# Editing a minibinder against a patatin-like phospholipase family protein

The target is a patatin-like phospholipase family protein.

Target sequence: MAKPRPLNLALQGGGAHGAYAWGVLDRLLESAAFEISAVTATSAGAMNAVVLADGLRRGGVPGARDALRAFWRDVSLLGLFVNPVMRLPTFETAQGWSFEPSPAYLFFDAFTRLVSPYRFNPLGFNPLREVLERHVDFAALRRFEGIGLFVNATNVRTGRGRVFHCREVTADAVMASACLPFLFQAVEIEGEAYWDGGYTGNPALWPLFYHTPVHDVLLVLLNPLEREEVPMEAAHINDRLNEISFNASLLAELRAIAFVQKLLGEGMLEEGVRPRYRPIRVHAIRADRVLDDLSVESKLDTSWGFLEGLFERGRGAAEAWLADDGRSVGREGTVDLKAFLERPMRGGGRREAEGTVPPGDKDQAGPVDPAGGAPTRP

Starting binder sequence: SEENEKMLKWFDYFGVFSPPFYEYMKAYFGLDNILSPEFQKLFRLYFKEYRGIDLDEFYDKYL

Folding the sequences together gives this model.
């Protein structure tokens, strides 16, 4: 009987689309093919990560699977209490086949952009905190040594990412990681203020080097890297702007990884510069083509039918991955990072049946910027 | 020094890229000083090999 192979996970945020990652996790746990060494995560990914880890602490693989399901079930029940107005038009939108947001969503979107959350939510209420705390014993989790945890948030004052490590991972750290600035007051931790980690690491990969010698990382990518259509409606433009922003830091880290791989593989290091670690082997499960067809408001759709639909799609993706690229864990990476970073619209390193997308502005001014294109502020 | 000032300007200009690059050079090679000659050589090498950019020409033209 084969021993479980060590694996690290990198879990993106995506609001309700985190149920897809729940499906991925559920199938991976069921397979017993891997021993999860560490998880680095942001936003909804961080919620999946802490629920997974606490479930493992309490009851191993069955405990983790049960904990994830119970958490997402309560997320769906919370949506029934908190958001009855948002339920009315979203059924058709939640089916993923409408590109037009509902009128209720458009009003909500406009309102939250014009009215500060310090005005409409002055007490800083976020009911997801209570749900999270019912499902995760954070004090016990901080003492648990079975899995490494890393949760990224964005420091509002400095604009830099802050990764909460293992013993620093509290309910506040997770809520900071998931703090959408248009909806919630910044989360204050030890005198600093935090917003969603997606702006500075979705997720941050570098903490994995300091935790474990495990070299394989599975990225569970929820945030679309590419879209075929240029958005023309305000809600779609804002959604695409956020998607681009929420991938920028991850893409910059992948560029650094690709460079390390090149240096080591081609013998380009000077004498006296020696690697302390072997190159990371990168694997990926991409949900972004499946999630591309969903409306912008679907990230807020917590109806159980929608979450279960995403869960089943995530299980299917993990099943396919296990039968293919997942067999390479421990031996070689399955994402060609150079091709992936130069041509994400042309299949993202998967060679799946999505077909080839012509490189739209492949020859735009300047090369693909390794820094993700954002110049530093003066 | 002048080379150090150039490095600081490049590092700042490529703001989204520079912090992850630093973390990887520190993690893999123990290079925790961006002003060290070894770090600067790797930063230049990345741009030359991956982007076709000579950072000195970039500095003279744009910075």
């Amino acid at each position: 009987m084969a021993k479980p192979r060590p694996l690290n996970l990198a879990l993106q945020g995506g609001g309700a689309h985190g149920a897809y990652a729940w499906g991925v996790l559920d199938r991976l746990l069921e397979s017993a093919a891997f021993e999860i060494s560490a998880v680095t995560a942001t936003s909804a990914g961080a919620m999946n990560a802490v629920v997974l880890a606490d479930g493992l602490r309490r009851g191993g693989v069955p405990g983790a699977r049960d904990a994830l399901r119970a958490f997402w079930r309560d997320v769906s029940l919370l949506g029934l209490f908190v958001n009855p107005v948002m339920r009315l038009p979203t059924f058709e939108t939640a089916q993923g086949w409408s590109f037009e947001p509902s009128p209720a969503y458009l009003f909500f979107d406009a309102f939250t952009r014009l009215v500060s959350p310090y005005r409409f939510n002055p007490l800083g209420f976020n009911p997801l905190r209570e749900v999270l705390e019912r499902h995760v014993d954070f004090a016990a989790l901080r003492r648990f040594e079975g899995i490494g945890l890393f949760v990224n948030a964005t420091n509002v004052r400095t604009g830099r990412g802050r990764v909460f490590h293992c013993r620093e991972v509290t309910a506040d750290a997770v809520m900071a990681s998931a703090c959408l600035p248009f909806l919630f007051q910044a989360v204050e931790i030890e005198g600093e203020a935090y917003w969603d980690g997606g702006y500075t690491g979705n997720p941050a990969l570098w903490p994995l080097f300091y935790h474990t010698p495990v070299h394989d990382v599975l990225l569970v990518l929820l945030n679309p890297l590419e879209r075929e259509e240029v958005p023309m409606e305000a809600a779609h433009i804002n959604d695409r702007l956020n998607e681009i922003s929420f991938n920028a830091s991850l893409l910059a880290e992948l560029r650094a990884i690709a460079f390390v791989q090149k240096l080591l593989g081609e013998g380009m290091l000077e004498e006296g510069v020696r690697p302390r670690y072997r190159p990371i082997r990168v694997h990926a499960i991409r949900a972004d083509r499946v999630l591309d067809d969903l409306s912008v408001e679907s990230k807020l759709d917590t109806s159980w039918g929608f979450l279960e639909g995403l869960f089943e799609r995530g299980r299917g993706a993990a099943e396919a991955w296990l039968a293919d690229d997942g067999r390479s864990v421990g031996r070689e990476g399955t994402v060609d990072l150079k091709a992936f970073l130069e041509r994400p619209m042309r299949g993202g390193g998967r060679r799946e049946a999505e077909g080839t997308v012509p490189p739209g502005d492949k020859d735009q001014a300047g090369p693909v910027d390794p820094a993700g294109g954002a110049p530093t502020r003066p | 020094s002048e080379e150090n000032e150039k490095m600081l300007k490049w590092f700042d200009y490529f703001g989204v890229f520079s912090p992850p690059f630093y973390e990887y050079m520190k993690a893999y090679f123990g290079l925790d000083n961006i002003l060290s000659p070894e770090f600067q050589k790797l930063f230049r090498l990345y741009f030359k090999e991956y982007r076709g950019i000579d950072l000195d020409e970039f500095y003279d033209k744009y910075l």

All structures and outcomes below are computed, not measured, and come from assessing the interface in predicted complexes.

1. With V16N, the candidate ranks lower than the starting sequence. The binder's Val16, in helix 2, rests against the target's Ala248, and with asparagine there the binder cannot be placed with confidence. A polar amide may be a poor neighbour for alanine's methyl group, though that is only an inference. The start remains the parent sequence.

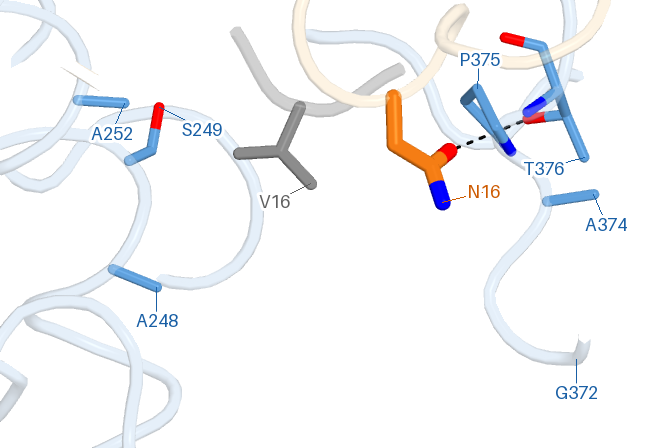
V16N near target Ala248, Ser249 and Ala252, with the old side chain in gray, the new one in orange and target residues in blue. Here and below, any dashes link polar atoms that lie close in one sampled model; the discussion ignores those that don't recur across predictions.

2. P20I+Y50F raises predicted affinity and becomes the parent sequence. In binder helix 2, Ile20 keeps proline's contacts with target Ala252 and Glu253 and adds Ser249. In helix 3, Phe50 keeps tyrosine's contacts with target Phe259 and Lys262 and adds Ala258. Elsewhere, binder Tyr46 meets target Arg255, while binder Val16 leaves target Ala248. Both new side chains plausibly offer this target helix more nonpolar surface, but neither can be credited alone.

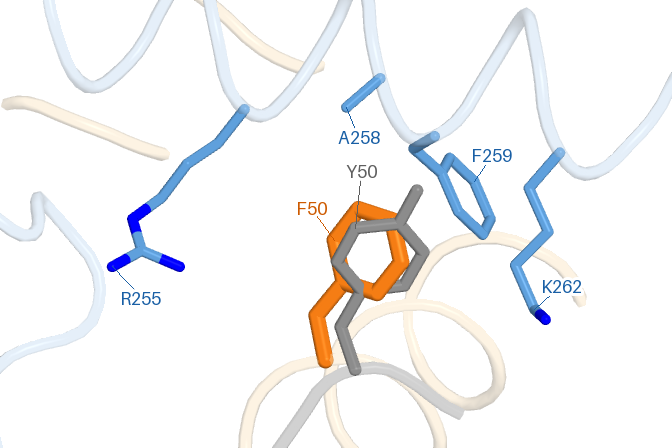
Y50F with target Arg255, Ala258, Phe259 and Lys262.

3. The E23Y+R51Y candidate is predicted to bind far worse, and neither edit is kept. In the parent sequence, Glu23 grazes target Trp206 and Tyr210, and the binder's Arg51 lies near the similarly charged target Arg255. Removing that repulsion might seem helpful, yet the double tyrosine variant has no reliable placement. One or both rings may fit poorly; the contacts do not settle it.

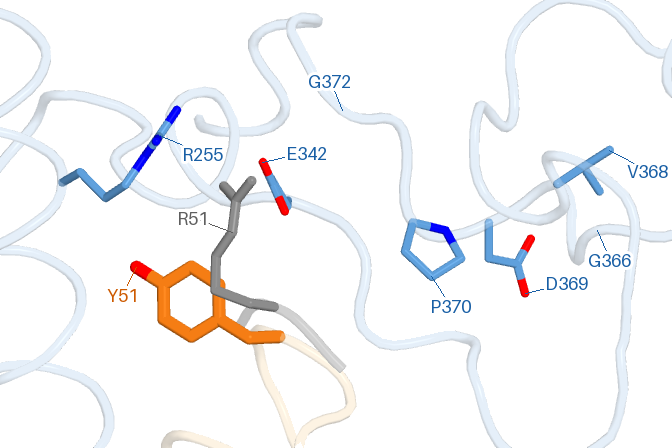
R51Y with target residues including Arg255, Glu342 and Asp369.

4. K41R ranks higher and is carried forward. The binder's Lys41, in helix 3, forms a salt bridge with Glu270 in a target loop. Arginine preserves it and adds a hydrogen bond to the backbone of target Met268, probably because its broad guanidinium group can serve several acceptors at once. The binder also shifts, and its Glu38 comes against target Glu270, so the benefit may extend beyond the new bond.

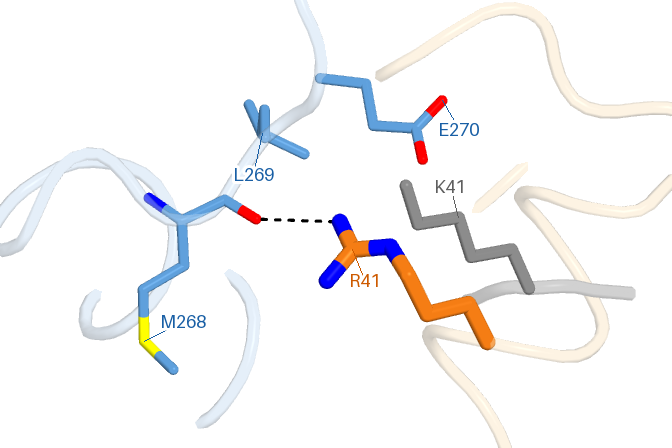
K41R beside target Met268, Leu269 and Glu270.

5. Predicted affinity rises with F17Q+R51Q, and both edits join the parent sequence. The binder's Phe17 lies against target Ala252, whereas its Arg51 has no consistent partner. After the edits the binder sits differently, and each glutamine only brushes target Arg255. Such light contacts do not explain the gain. Less positive charge near that arginine may help, but this cannot be separated from losing the ring or moving the binder.

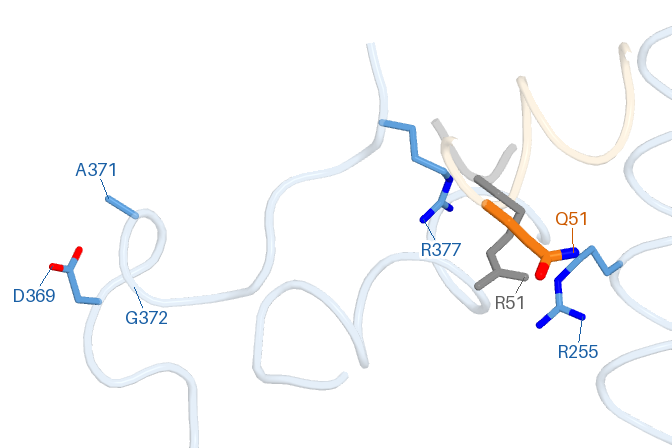
R51Q with target residues including Arg255, Asp369 and Arg377.

6. P19R leaves predicted affinity about the same, so the parent sequence stands. Pro19, in binder helix 2, has no lasting contact with the target, and arginine only just reaches target Arg160. Binder Glu23 also loses its contact with target Trp206. Position 19 appears to lie at the rim, where a long charged side chain can stay mostly in water.

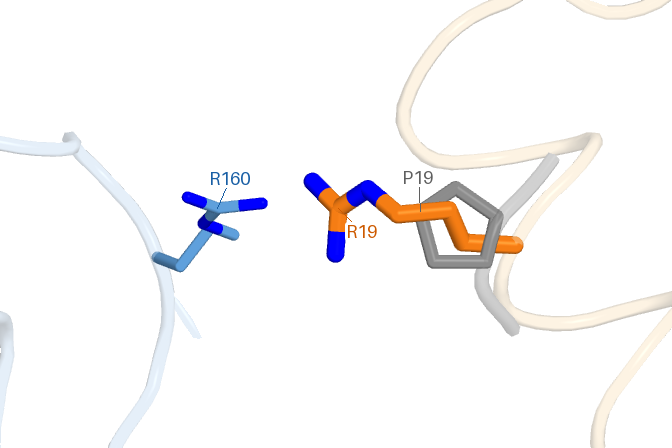
P19R and target Arg160.

7. For L45R, predicted affinity falls, and leucine stays. Leu45, in binder helix 3, nestles against target Phe259 and Met268. Arginine keeps the Phe259 contact and forms a salt bridge with target Glu266, but gives up Met268 and brings its charge close to target Lys262. Hydrogen bonds change too: binder Glu23 gains one to target Tyr210, while binder Lys26, Tyr28 and Glu38 lose theirs to target Arg276, Arg278 and Glu270, respectively. The new salt bridge apparently cannot repay the lost packing and wider disturbance.

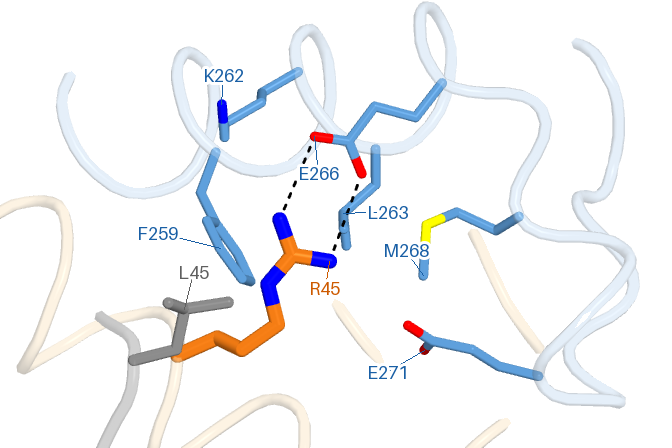
L45R among target Phe259, Lys262, Leu263, Glu266 and Met268.

8. Q17E is predicted to bind better and enters the parent sequence. Where the binder's Gln17 merely skims target Arg255, glutamate forms a salt bridge with it. The two side chains are nearly the same size and shape, so this is a clean comparison, and the complementary charge is the likely source of the gain.

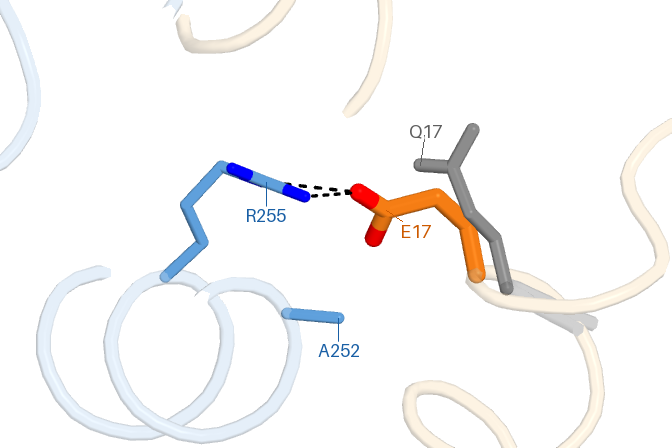
Q17E beside target Ala252 and Arg255.

9. M25Y+F50W ranks far lower and is dropped. The binder's Met25 and Phe50 both touch target Phe259 from different helices, and Phe50 also meets target Ala258 and Lys262. With both enlarged, the prediction finds no dependable arrangement for the complex. Crowding around Phe259 is a reasonable guess, although either edit could be responsible.

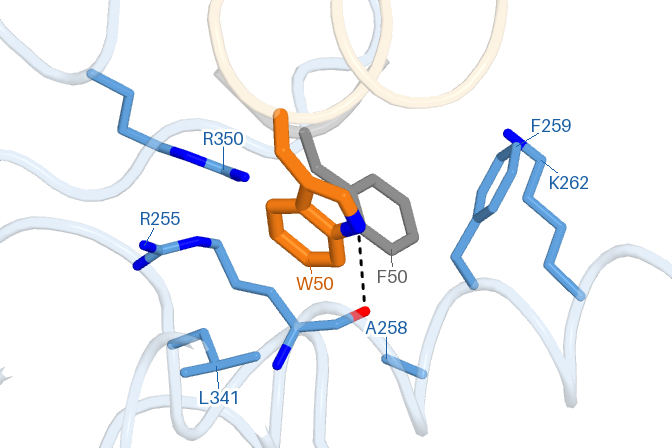
F50W with target residues including Arg255, Ala258, Phe259 and Lys262.

10. With Y28F+E38V, predicted affinity falls, leaving the parent sequence unchanged. The binder's Tyr28 lies against target Phe209, Val260 and the loop from Tyr277 to Pro279, and hydrogen bonds to the backbone of target Arg278 and Ile280. Phenylalanine retains much of the packing and the backbone-to-backbone bond with target Arg276, but has no hydroxyl for those other bonds. Binder Val38 still touches target Glu270, shedding both glutamate's charge repulsion and its hydrogen bond to that residue's backbone. Binder Arg41 trades its bond to target Met268 for a salt bridge with Glu270, and binder Ala27 parts from target Phe209. Lost bonds to the loop backbone probably matter, though each edit's share is unknown.

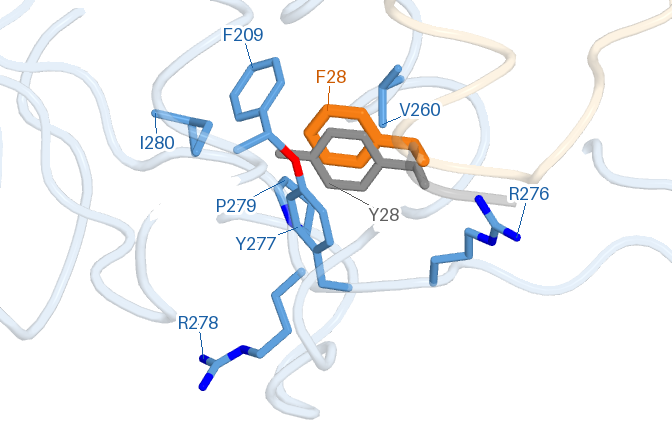
Y28F with target Phe209, Val260 and Arg276 through Ile280.

11. The L42E+F50M candidate is predicted to bind much worse and is set aside. The binder's Leu42 sits against target Phe259 and Leu263, a greasy patch where burying a carboxylate should be costly. At binder position 50, methionine replaces a flat, rigid ring next to Phe259 with a flexible chain. Either change could undermine helix 3's packing, but the variant's position is too uncertain to tell.

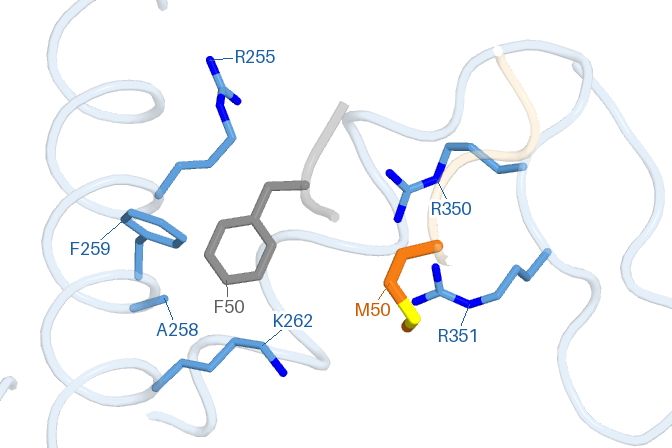
F50M, with the variant laid onto the earlier design's pose, near target Arg255, Ala258, Phe259 and Lys262.

12. Predicted affinity falls steeply with L45E+Q51R, so neither edit goes forward. Glutamate replaces the binder leucine that touches target Phe259 and Met268, arginine restores a positive charge near target Arg255, and no trustworthy complex emerges. Earlier parent sequences dock with Arg51, which casts more suspicion on Glu45. That would agree with L45R in suggesting that charge suits this site poorly, but the pair does not isolate it.

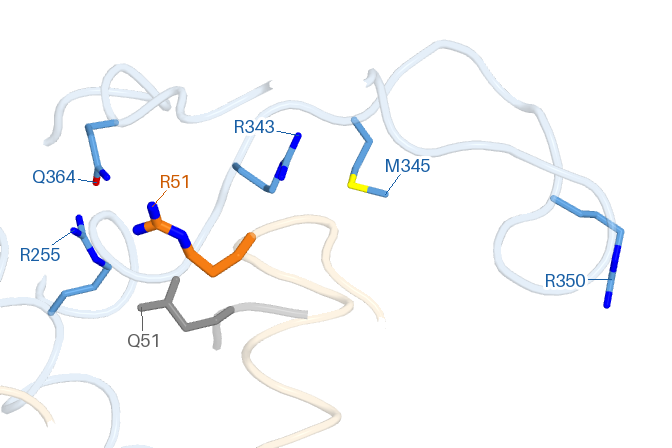
Q51R with target residues including Arg255, Arg343 and Arg350.

13. A27I+L45Y ranks far below the parent sequence, which is retained. The binder's small Ala27 fits against target Phe209 and Tyr210, where branched isoleucine may lack room. Tyrosine at binder position 45 likewise brings extra bulk, plus a hydroxyl, to the site beside target Phe259 and Met268. The binder's placement is unreliable, so overfilling at either site remains a hypothesis.

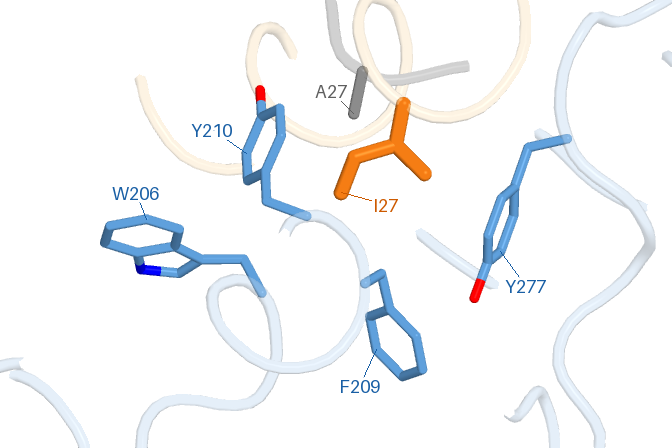
A27I among target Trp206, Phe209, Tyr210 and Tyr277.

14. P19R, made on the current parent sequence, ranks about level with it and is not adopted. The binder's Pro19 now lightly touches target Arg160, and arginine puts a like charge near that residue. Binder Glu23 again loses contact with target Trp206. A neutral result in both backgrounds suggests that this edge position contributes little with either side chain.

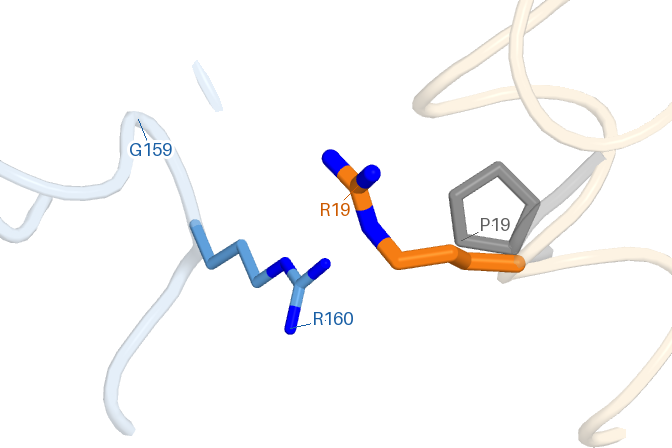
P19R beside target Gly159 and Arg160.

The best design overall is candidate 8, which carries F17E+P20I+K41R+Y50F+R51Q relative to the start. It ranks far higher than the starting sequence, and its interface is predicted with confidence.

Final binder sequence: SEENEKMLKWFDYFGVESPIFYEYMKAYFGLDNILSPEFQRLFRLYFKEFQGIDLDEFYDKYL

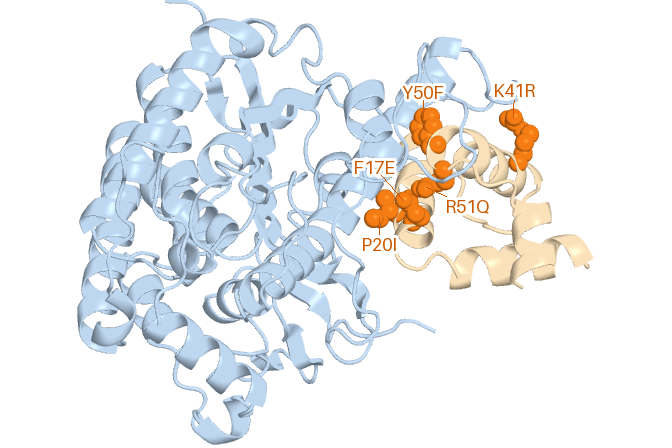
The whole final complex, with the target in pale blue, the binder in pale orange and side chains that differ from the start as orange spheres.

The predictions favor a binder that lays two helices over a largely hydrophobic surface. From helix 2, Ile20 covers target Ser249, Ala252 and Glu253, while binder Tyr24 reaches target Trp206 and Phe209 and hydrogen bonds to Glu253. The binder's Ala27, Tyr28 and Phe29 extend this face toward target Val260 and the nearby loop. Target Phe259 is surrounded by binder Phe21, Met25, Leu42, Leu45, Tyr46 and Phe50. The favored combination has leucines at 42 and 45, phenylalanine at 50 and a small residue at 27, though several of these preferences rest on paired edits, and positions 21, 24, 29 and 46 are never varied.

Around that core, the predictions favor specific polar partners: glutamate at binder position 17 for target Arg255, arginine at 41 for the target loop at Met268 and Glu270, and probably a tyrosine hydroxyl at 28 for the backbone of target Arg278 and Ile280. Neutral glutamine appears to suit binder position 51, while 19 accepts proline or arginine. The changes to avoid, on these predictions, are charge at binder position 45 and, less certainly, charge at 42, extra bulk in the packed core and the loss of hydrogen bonds to the target's loop backbone.